# A minibinder for an NAD(P)-binding domain-containing protein

The target was an NAD(P)-binding domain-containing protein from Mycosphaerellales.

Target sequence: MSTSPKTIAFFGATGDCAGHCLAYTLQAGYTCIALARTPSKLTQAMKAKGVPASTLDSNLTVIQGDAKDPVAVKKTLTAPSGGMVSHIVSGVGSNPKLQWSILYPVTLHDPTICQDVGSTILTAAAALARETSTPPEQRPYFLNMSTTGIPAKGCPRDVPLLFHALYVYGLHVPHVDKKVLQEALAAHMQLPEKERGLRGFTNVKASLLMDGEGKGLEAVREGPEEKPAVGYTIQRKDVGKWMFERGLQEEMKGEYLNKSVTITY

Starting binder sequence: GLEAFKEALLEILRQRGFTEDEVENASAFFKYVRYAARSNSPDPNPSDEEREEQDLMAYTVMTRMAAILLTAKANQ

Here is the predicted structure of the unmutated complex.
Amino acid sequence: MSTSPKTIAFFGATGDCAGHCLAYTLQAGYTCIALARTPSKLTQAMKAKGVPASTLDSNLTVIQGDAKDPVAVKKTLTAPSGGMVSHIVSGVGSNPKLQWSILYPVTLHDPTICQDVGSTILTAAAALARETSTPPEQRPYFLNMSTTGIPAKGCPRDVPLLFHALYVYGLHVPHVDKKVLQEALAAHMQLPEKERGLRGFTNVKASLLMDGEGKGLEAVREGPEEKPAVGYTIQRKDVGKWMFERGLQEEMKGEYLNKSVTITY
Amino acid sequence: GLEAFKEALLEILRQRGFTEDEVENASAFFKYVRYAARSNSPDPNPSDEEREEQDLMAYTVMTRMAAILLTAKANQ
């Protein structure tokens, strides 16, 4: 038996990046708890990604609810043992839509979803840590699915120069939301230890997402924000695989604790 | 349709010296715009009028994106 059974909480797993990560995690034998508004949509997505029904039955618990509902979020963060999950994977986002605007033609159906869900998760995690008296080292590690195009202050550009203006034009609204969440995670880790709900976090900044069968992790480059991996695209399946292997299984060997990592082909 | 328009824009980029990787990245942005346009309605089968507005918005945004890229390329 493992010395520390891992239970992994998933938010936004009906999306393909977090969804592929969940599929890999389930098939590796981990206990997973996922929050979904429509549980059948999530289980259908997992079956479509090749997860056997028996594996779903044995390894996956789906909490039905809204990711902005503190009660549902707290249930999702609670391991079967009654303590806290060991990791959180969040791939929460909103579908894009177009609007009539010269400056910001691409918006989201919910433009603040990342920051709102993030706030709910952080608040619930902090409350749960206090209620369960979870030691700091046993609190969850938060893997946040983010994006290139929002470099931290003082860090170099992490998108190709030719496309920089296009990122500003086409992705401003989603980028603002993700940036606010990244700042909230950093601020959370600056709180007094007794007020934290996490033991750490990493923002996984993927380049422009594409569909596909994956090129394999050997094709994926990574770099810290100070020396980012700059590239054009990455396939969602490889983002999910990277988050599973490098993120969940290895925790990036501590390389990106409370920081960001860029990933791309 | 939108697909033919996208392909025409990509061909213009190729003719202006964009590399294969640059054209592929532009294609990803154009596909994202089309997806966003279709997402304007929660109904997968919107009215003909809604579809026409979605298409007009997508044409407009793709054209502006292509113009941004062409300007940036010319300034390299």

All structures and binding outcomes described here were predicted by computation, and none was measured experimentally.

## Helix 2 and the preceding loop

Changing the binder's Ala37 to Leu was predicted to be strongly deleterious relative to the starting design. Ala37, in helix 2, had rested against Leu98 on a target strand, whereas the mutant could not be placed on the target with confidence. Although leucine pairs well with leucine chemically, there was probably too little room here for its longer side chain.

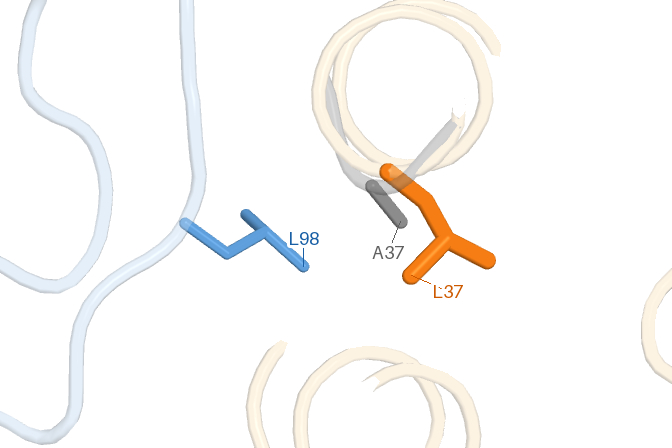
Ala37 to Leu beside target Leu98, with the old side chain in gray, the new one in orange and target residues in blue. In every panel, a dashed line is a polar contact in that particular model; the text counts only contacts that most of the models share.

The mutation Asp21 to Pro ranked better and became the running best. Both residues lay against Tyr232 in a target loop, so the gain involved no new partner. Proline is often well suited to the start of a helix, as here in helix 2, and its nonpolar ring may have matched the tyrosine better than a carboxylate did.

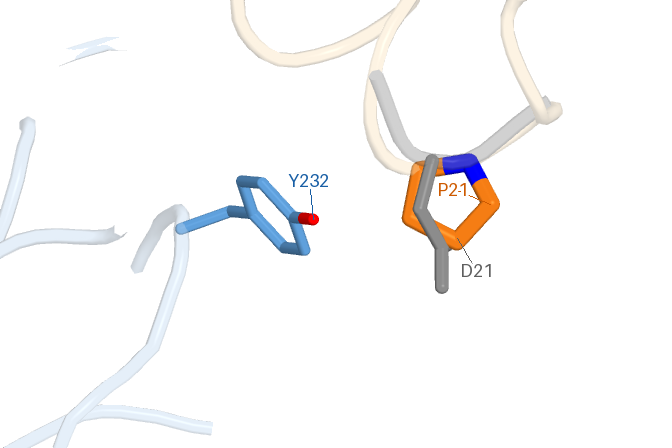
Asp21 to Pro, with target Tyr232.

Farther along the helix, Ala28 to Pro had a negative predicted effect and was not kept. Proline retained alanine's contacts with target Leu208 and Met210, but binder Pro21 lost Tyr232, and Glu22 lost both Phe163 and Tyr232. Proline cannot donate a backbone hydrogen bond, and within the helix it probably caused a distortion that displaced the preceding turns.

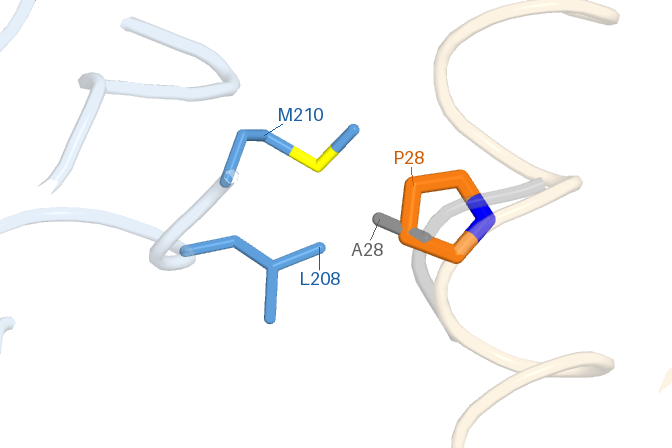
Ala28 to Pro, with target Leu208 and Met210.

In the loop before helix 2, Phe18 to Leu was predicted to be neutral, leaving the running best unchanged. Leucine met target Leu162 as phenylalanine had, although binder Lys73 no longer reached that residue. An aliphatic side chain apparently covered this spot about as well as an aromatic one.

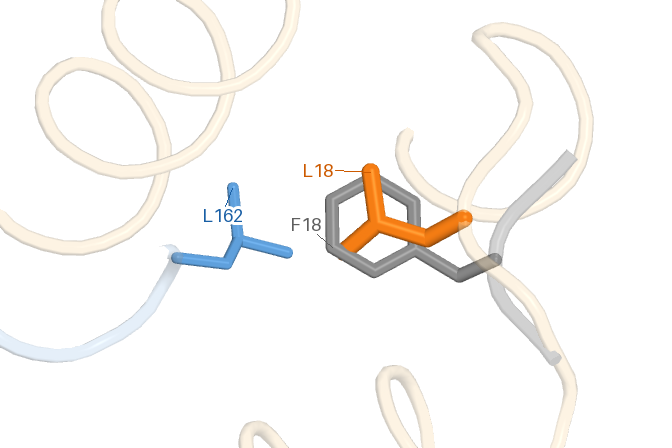
Phe18 to Leu, with target Leu162.

## The hydrophobic patches around target Phe163 and Leu98

The mutant carrying Phe29 to Leu ranked worse than the running best. From the middle of helix 2, Phe29 had spanned target Phe163, Leu166, Tyr167, Leu171 and Leu208. Leucine kept all of these except Leu171, and a new hydrogen bond from binder Asn25 to target Tyr167 did not compensate. This broad hydrophobic site seemed to need the reach of the aromatic ring.

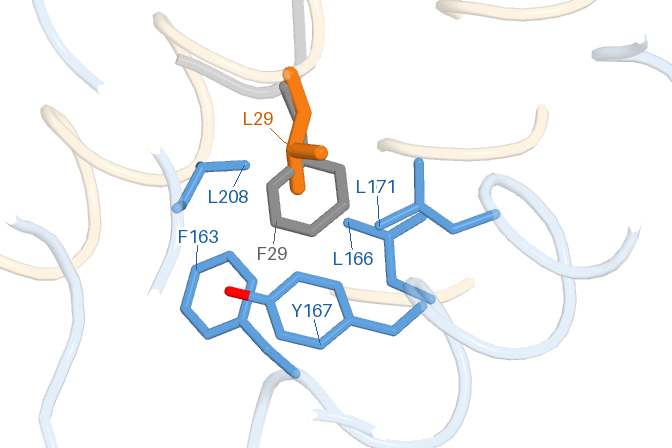
Phe29 to Leu among target Phe163, Leu166, Tyr167, Leu171 and Leu208.

In helix 3, Met57 to Glu was predicted to destabilize the complex and was set aside. Methionine had extended along target Leu98, Gln99 and Trp100, while glutamate touched only Trp100. Binder Val61 gained Leu98, but Ser39 lost its hydrogen bonds to target His109 and the Pro96 backbone, and Asn40 lost contact with Lys97. A charged group was probably a poor substitute for a flexible nonpolar chain on this largely hydrophobic surface.

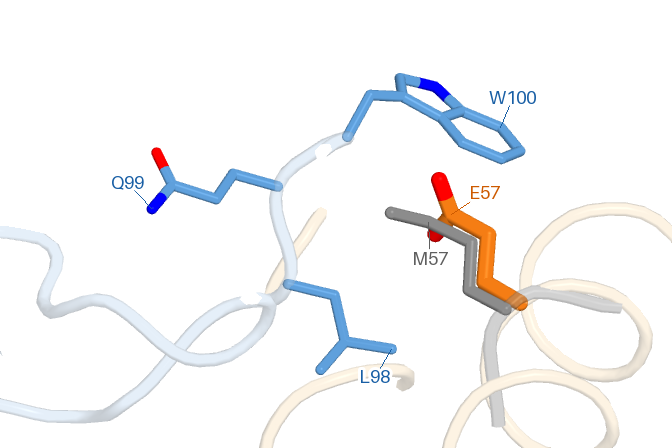
Met57 to Glu, with target Leu98, Gln99 and Trp100.

Ala37 to Ile ranked far worse and was also discarded. In place of alanine's contact with target Leu98, the prediction offered no reliable binding arrangement. Isoleucine and leucine differ in branching but share a volume, which pointed to crowding as the common cause.

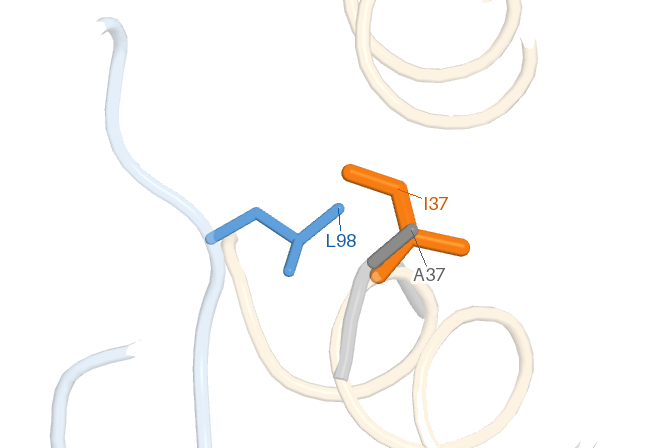
Ala37 to Ile, with target Leu98.

Ala58 to Thr had essentially no predicted effect, and alanine was retained. Either residue at this helix 3 position only grazed target Leu98, so the added methyl and hydroxyl groups presumably had little to engage.

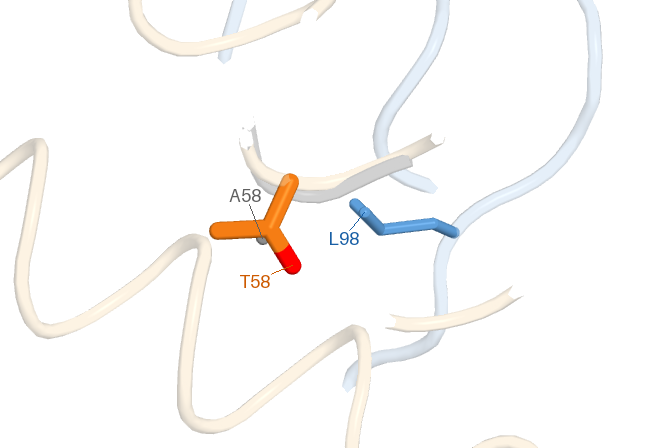
Ala58 to Thr, with target Leu98.

## Helix 2 and positions outside the interface

A mutant combining Asn25 to Ala, Asp43 to Ser and Glu52 to Ala was predicted to be beneficial, and all three mutations entered the running best. Ala25 lay against target Phe163 and Tyr232, as asparagine had. Position 43, in a loop, and position 52, in helix 3, had no consistent target contact before or after, and binder Ser39 lost its hydrogen bonds to target His109 and the Pro96 backbone.

The contacts therefore did not explain the gain. Alanine's preference for helices or the removal of two negative charges might have helped, but no single mutation could be credited.

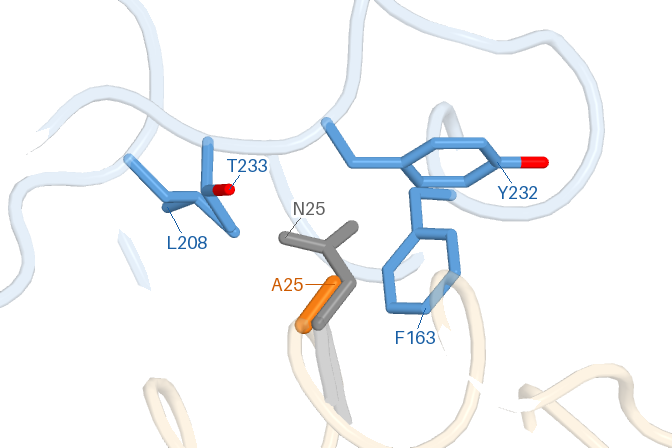
Asn25 to Ala from the triple mutant, with target Phe163, Leu208, Tyr232 and Thr233.

For Phe29 to Glu, the predicted effect was strongly negative, and the running best stood. Phenylalanine had filled the site stretching from target Phe163 to Leu171 and Leu208, but with glutamate no confident complex emerged. Leucine had at least preserved the nonpolar character of this position, whereas glutamate would have had to bury a charge among hydrophobic side chains.

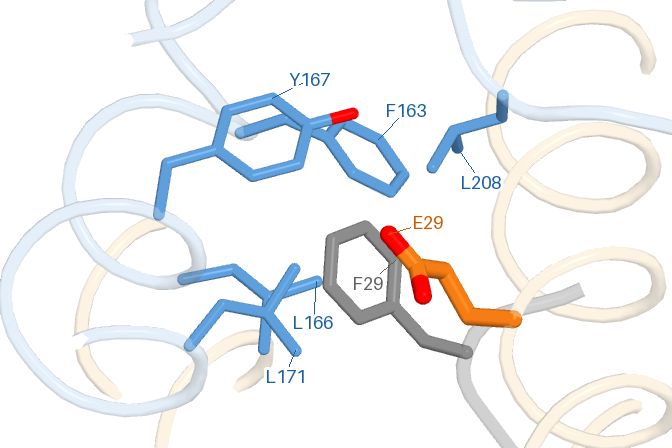
Phe29 to Glu, with target Phe163, Leu166, Tyr167, Leu171 and Leu208.

Ala36 to Glu was predicted to destabilize the complex severely and was rejected. Alanine had fitted against the target strand formed by Pro96, Lys97 and Leu98, while glutamate made no lasting contact with the target. Binder Tyr35 also lost its hydrogen bond and packing with Asn95, and Ala37 lost Leu98. Despite the nearby lysine, a long, charged side chain apparently kept the helix from approaching the strand closely.

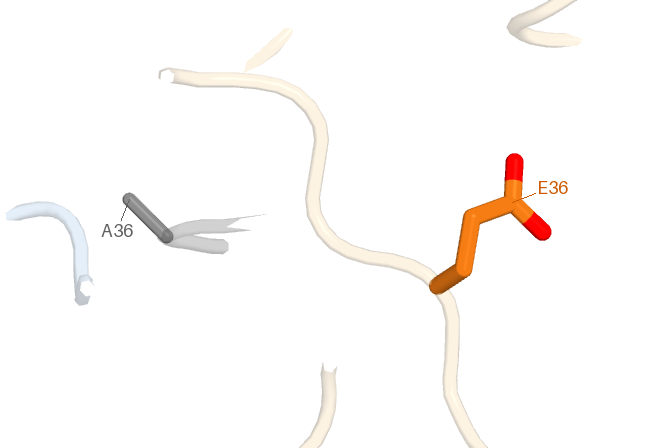
Ala36 to Glu, with the old binder laid onto the new pose and no target residue near enough to draw.

Ala37 to Val ranked about level with the running best and was not adopted. Valine preserved the contact with target Leu98, while binder Ser39 regained its hydrogen bond to the Pro96 backbone and Tyr35 lost its packing against Asn95. Valine branches like isoleucine but is one carbon smaller, suggesting a size limit here, although the larger residues had been tested in earlier versions of the binder.

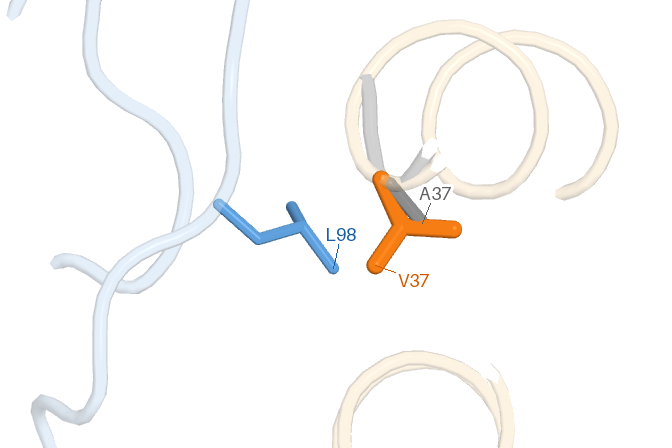
Ala37 to Val, with target Leu98.

Ala25 to Val was predicted to be neutral, so Ala25 stayed. Valine added target Leu208 to the existing contacts with Phe163 and Tyr232. Binder Ala28 gained Met210, and Ser39 recovered its hydrogen bonds to His109 and the Pro96 backbone, but Ala26 and Phe29 both lost Phe163. The extra bulk seemed to redistribute the packing without improving it.

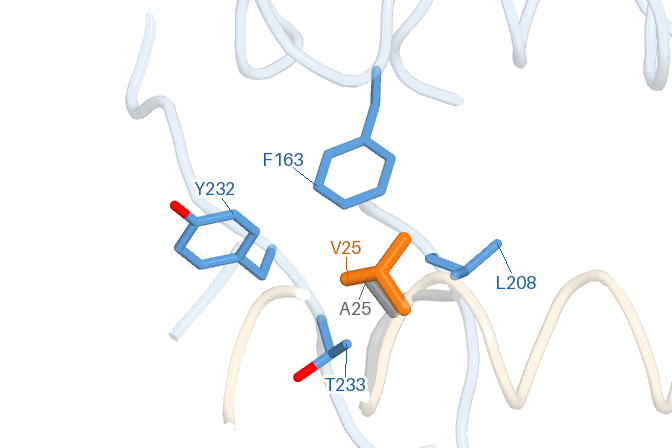
Ala25 to Val, with target Phe163, Leu208, Tyr232 and Thr233.

## Along helix 3

Gln54 to Asn had a positive predicted effect, and this mutant became the running best. Glutamine had made no regular contact with the target, and the shorter asparagine only brushed Leu98. Binder Ser39 regained its hydrogen bond to the target's Pro96 backbone, while Ala37 lost Leu98. The same bond had returned in neutral mutants, so these small shifts left the gain unexplained.

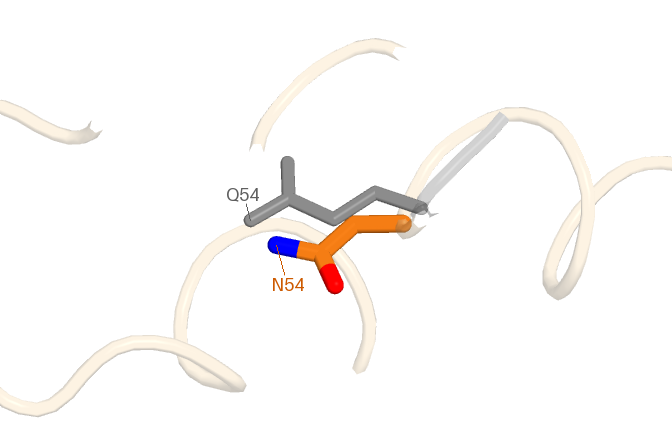
Gln54 to Asn, with no target residue close enough to be shown.

Arg64 to Gly was predicted to be deleterious, and arginine was kept. Its long side chain had lain against target Tyr169, a contact that glycine could not make and that a new one between binder Thr60 and target Trp100 did not offset. The penalty may have reflected both the lost packing and glycine's tendency to weaken helices.

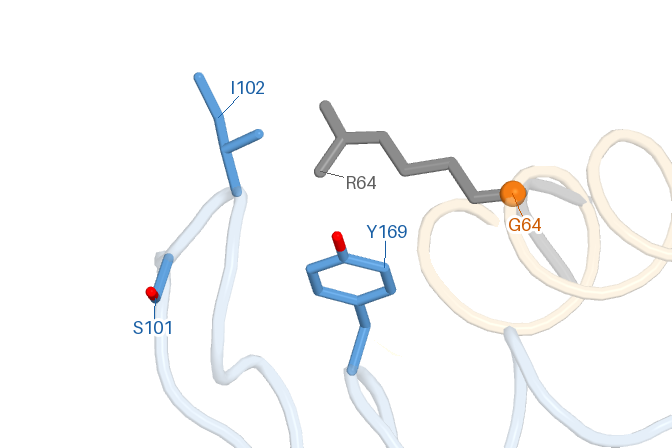
Arg64 to Gly, with target Ser101, Ile102 and Tyr169.

## The resulting interface

The best design overall carried Asp21 to Pro, Asn25 to Ala, Asp43 to Ser, Glu52 to Ala and Gln54 to Asn. It ranked far better than the starting design, and its interface was predicted with confidence.

Final binder sequence: GLEAFKEALLEILRQRGFTEPEVEAASAFFKYVRYAARSNSPSPNPSDEERAENDLMAYTVMTRMAAILLTAKANQ

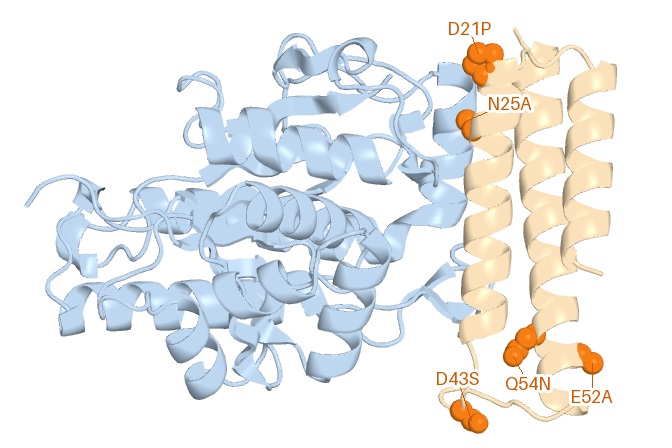
The final complex, with the target in pale blue, the binder in pale orange and side chains that differ from the start as orange spheres.

The predictions favored a largely hydrophobic interface built from binder helices 2 and 3. It relied on a large aromatic residue at position 29 against the patch around target Phe163, a long nonpolar residue at 57 along Leu98 to Trp100, and arginine rather than glycine at 64 against Tyr169. Binder Tyr32, Met65, Ile68 and Leu69 extended the modelled packing but were never varied.

Small side chains were favored where helix 2 approached the target's Pro96 to Leu98 strand: alanine at binder position 36, and alanine or valine at 37. Proline suited the start of that helix beside target Tyr232, while positions 18, 25 and 58 tolerated modest changes. The predictions argued against glutamate at 29, 36 or 57, anything as bulky as leucine at 37, and proline within the helix at 28.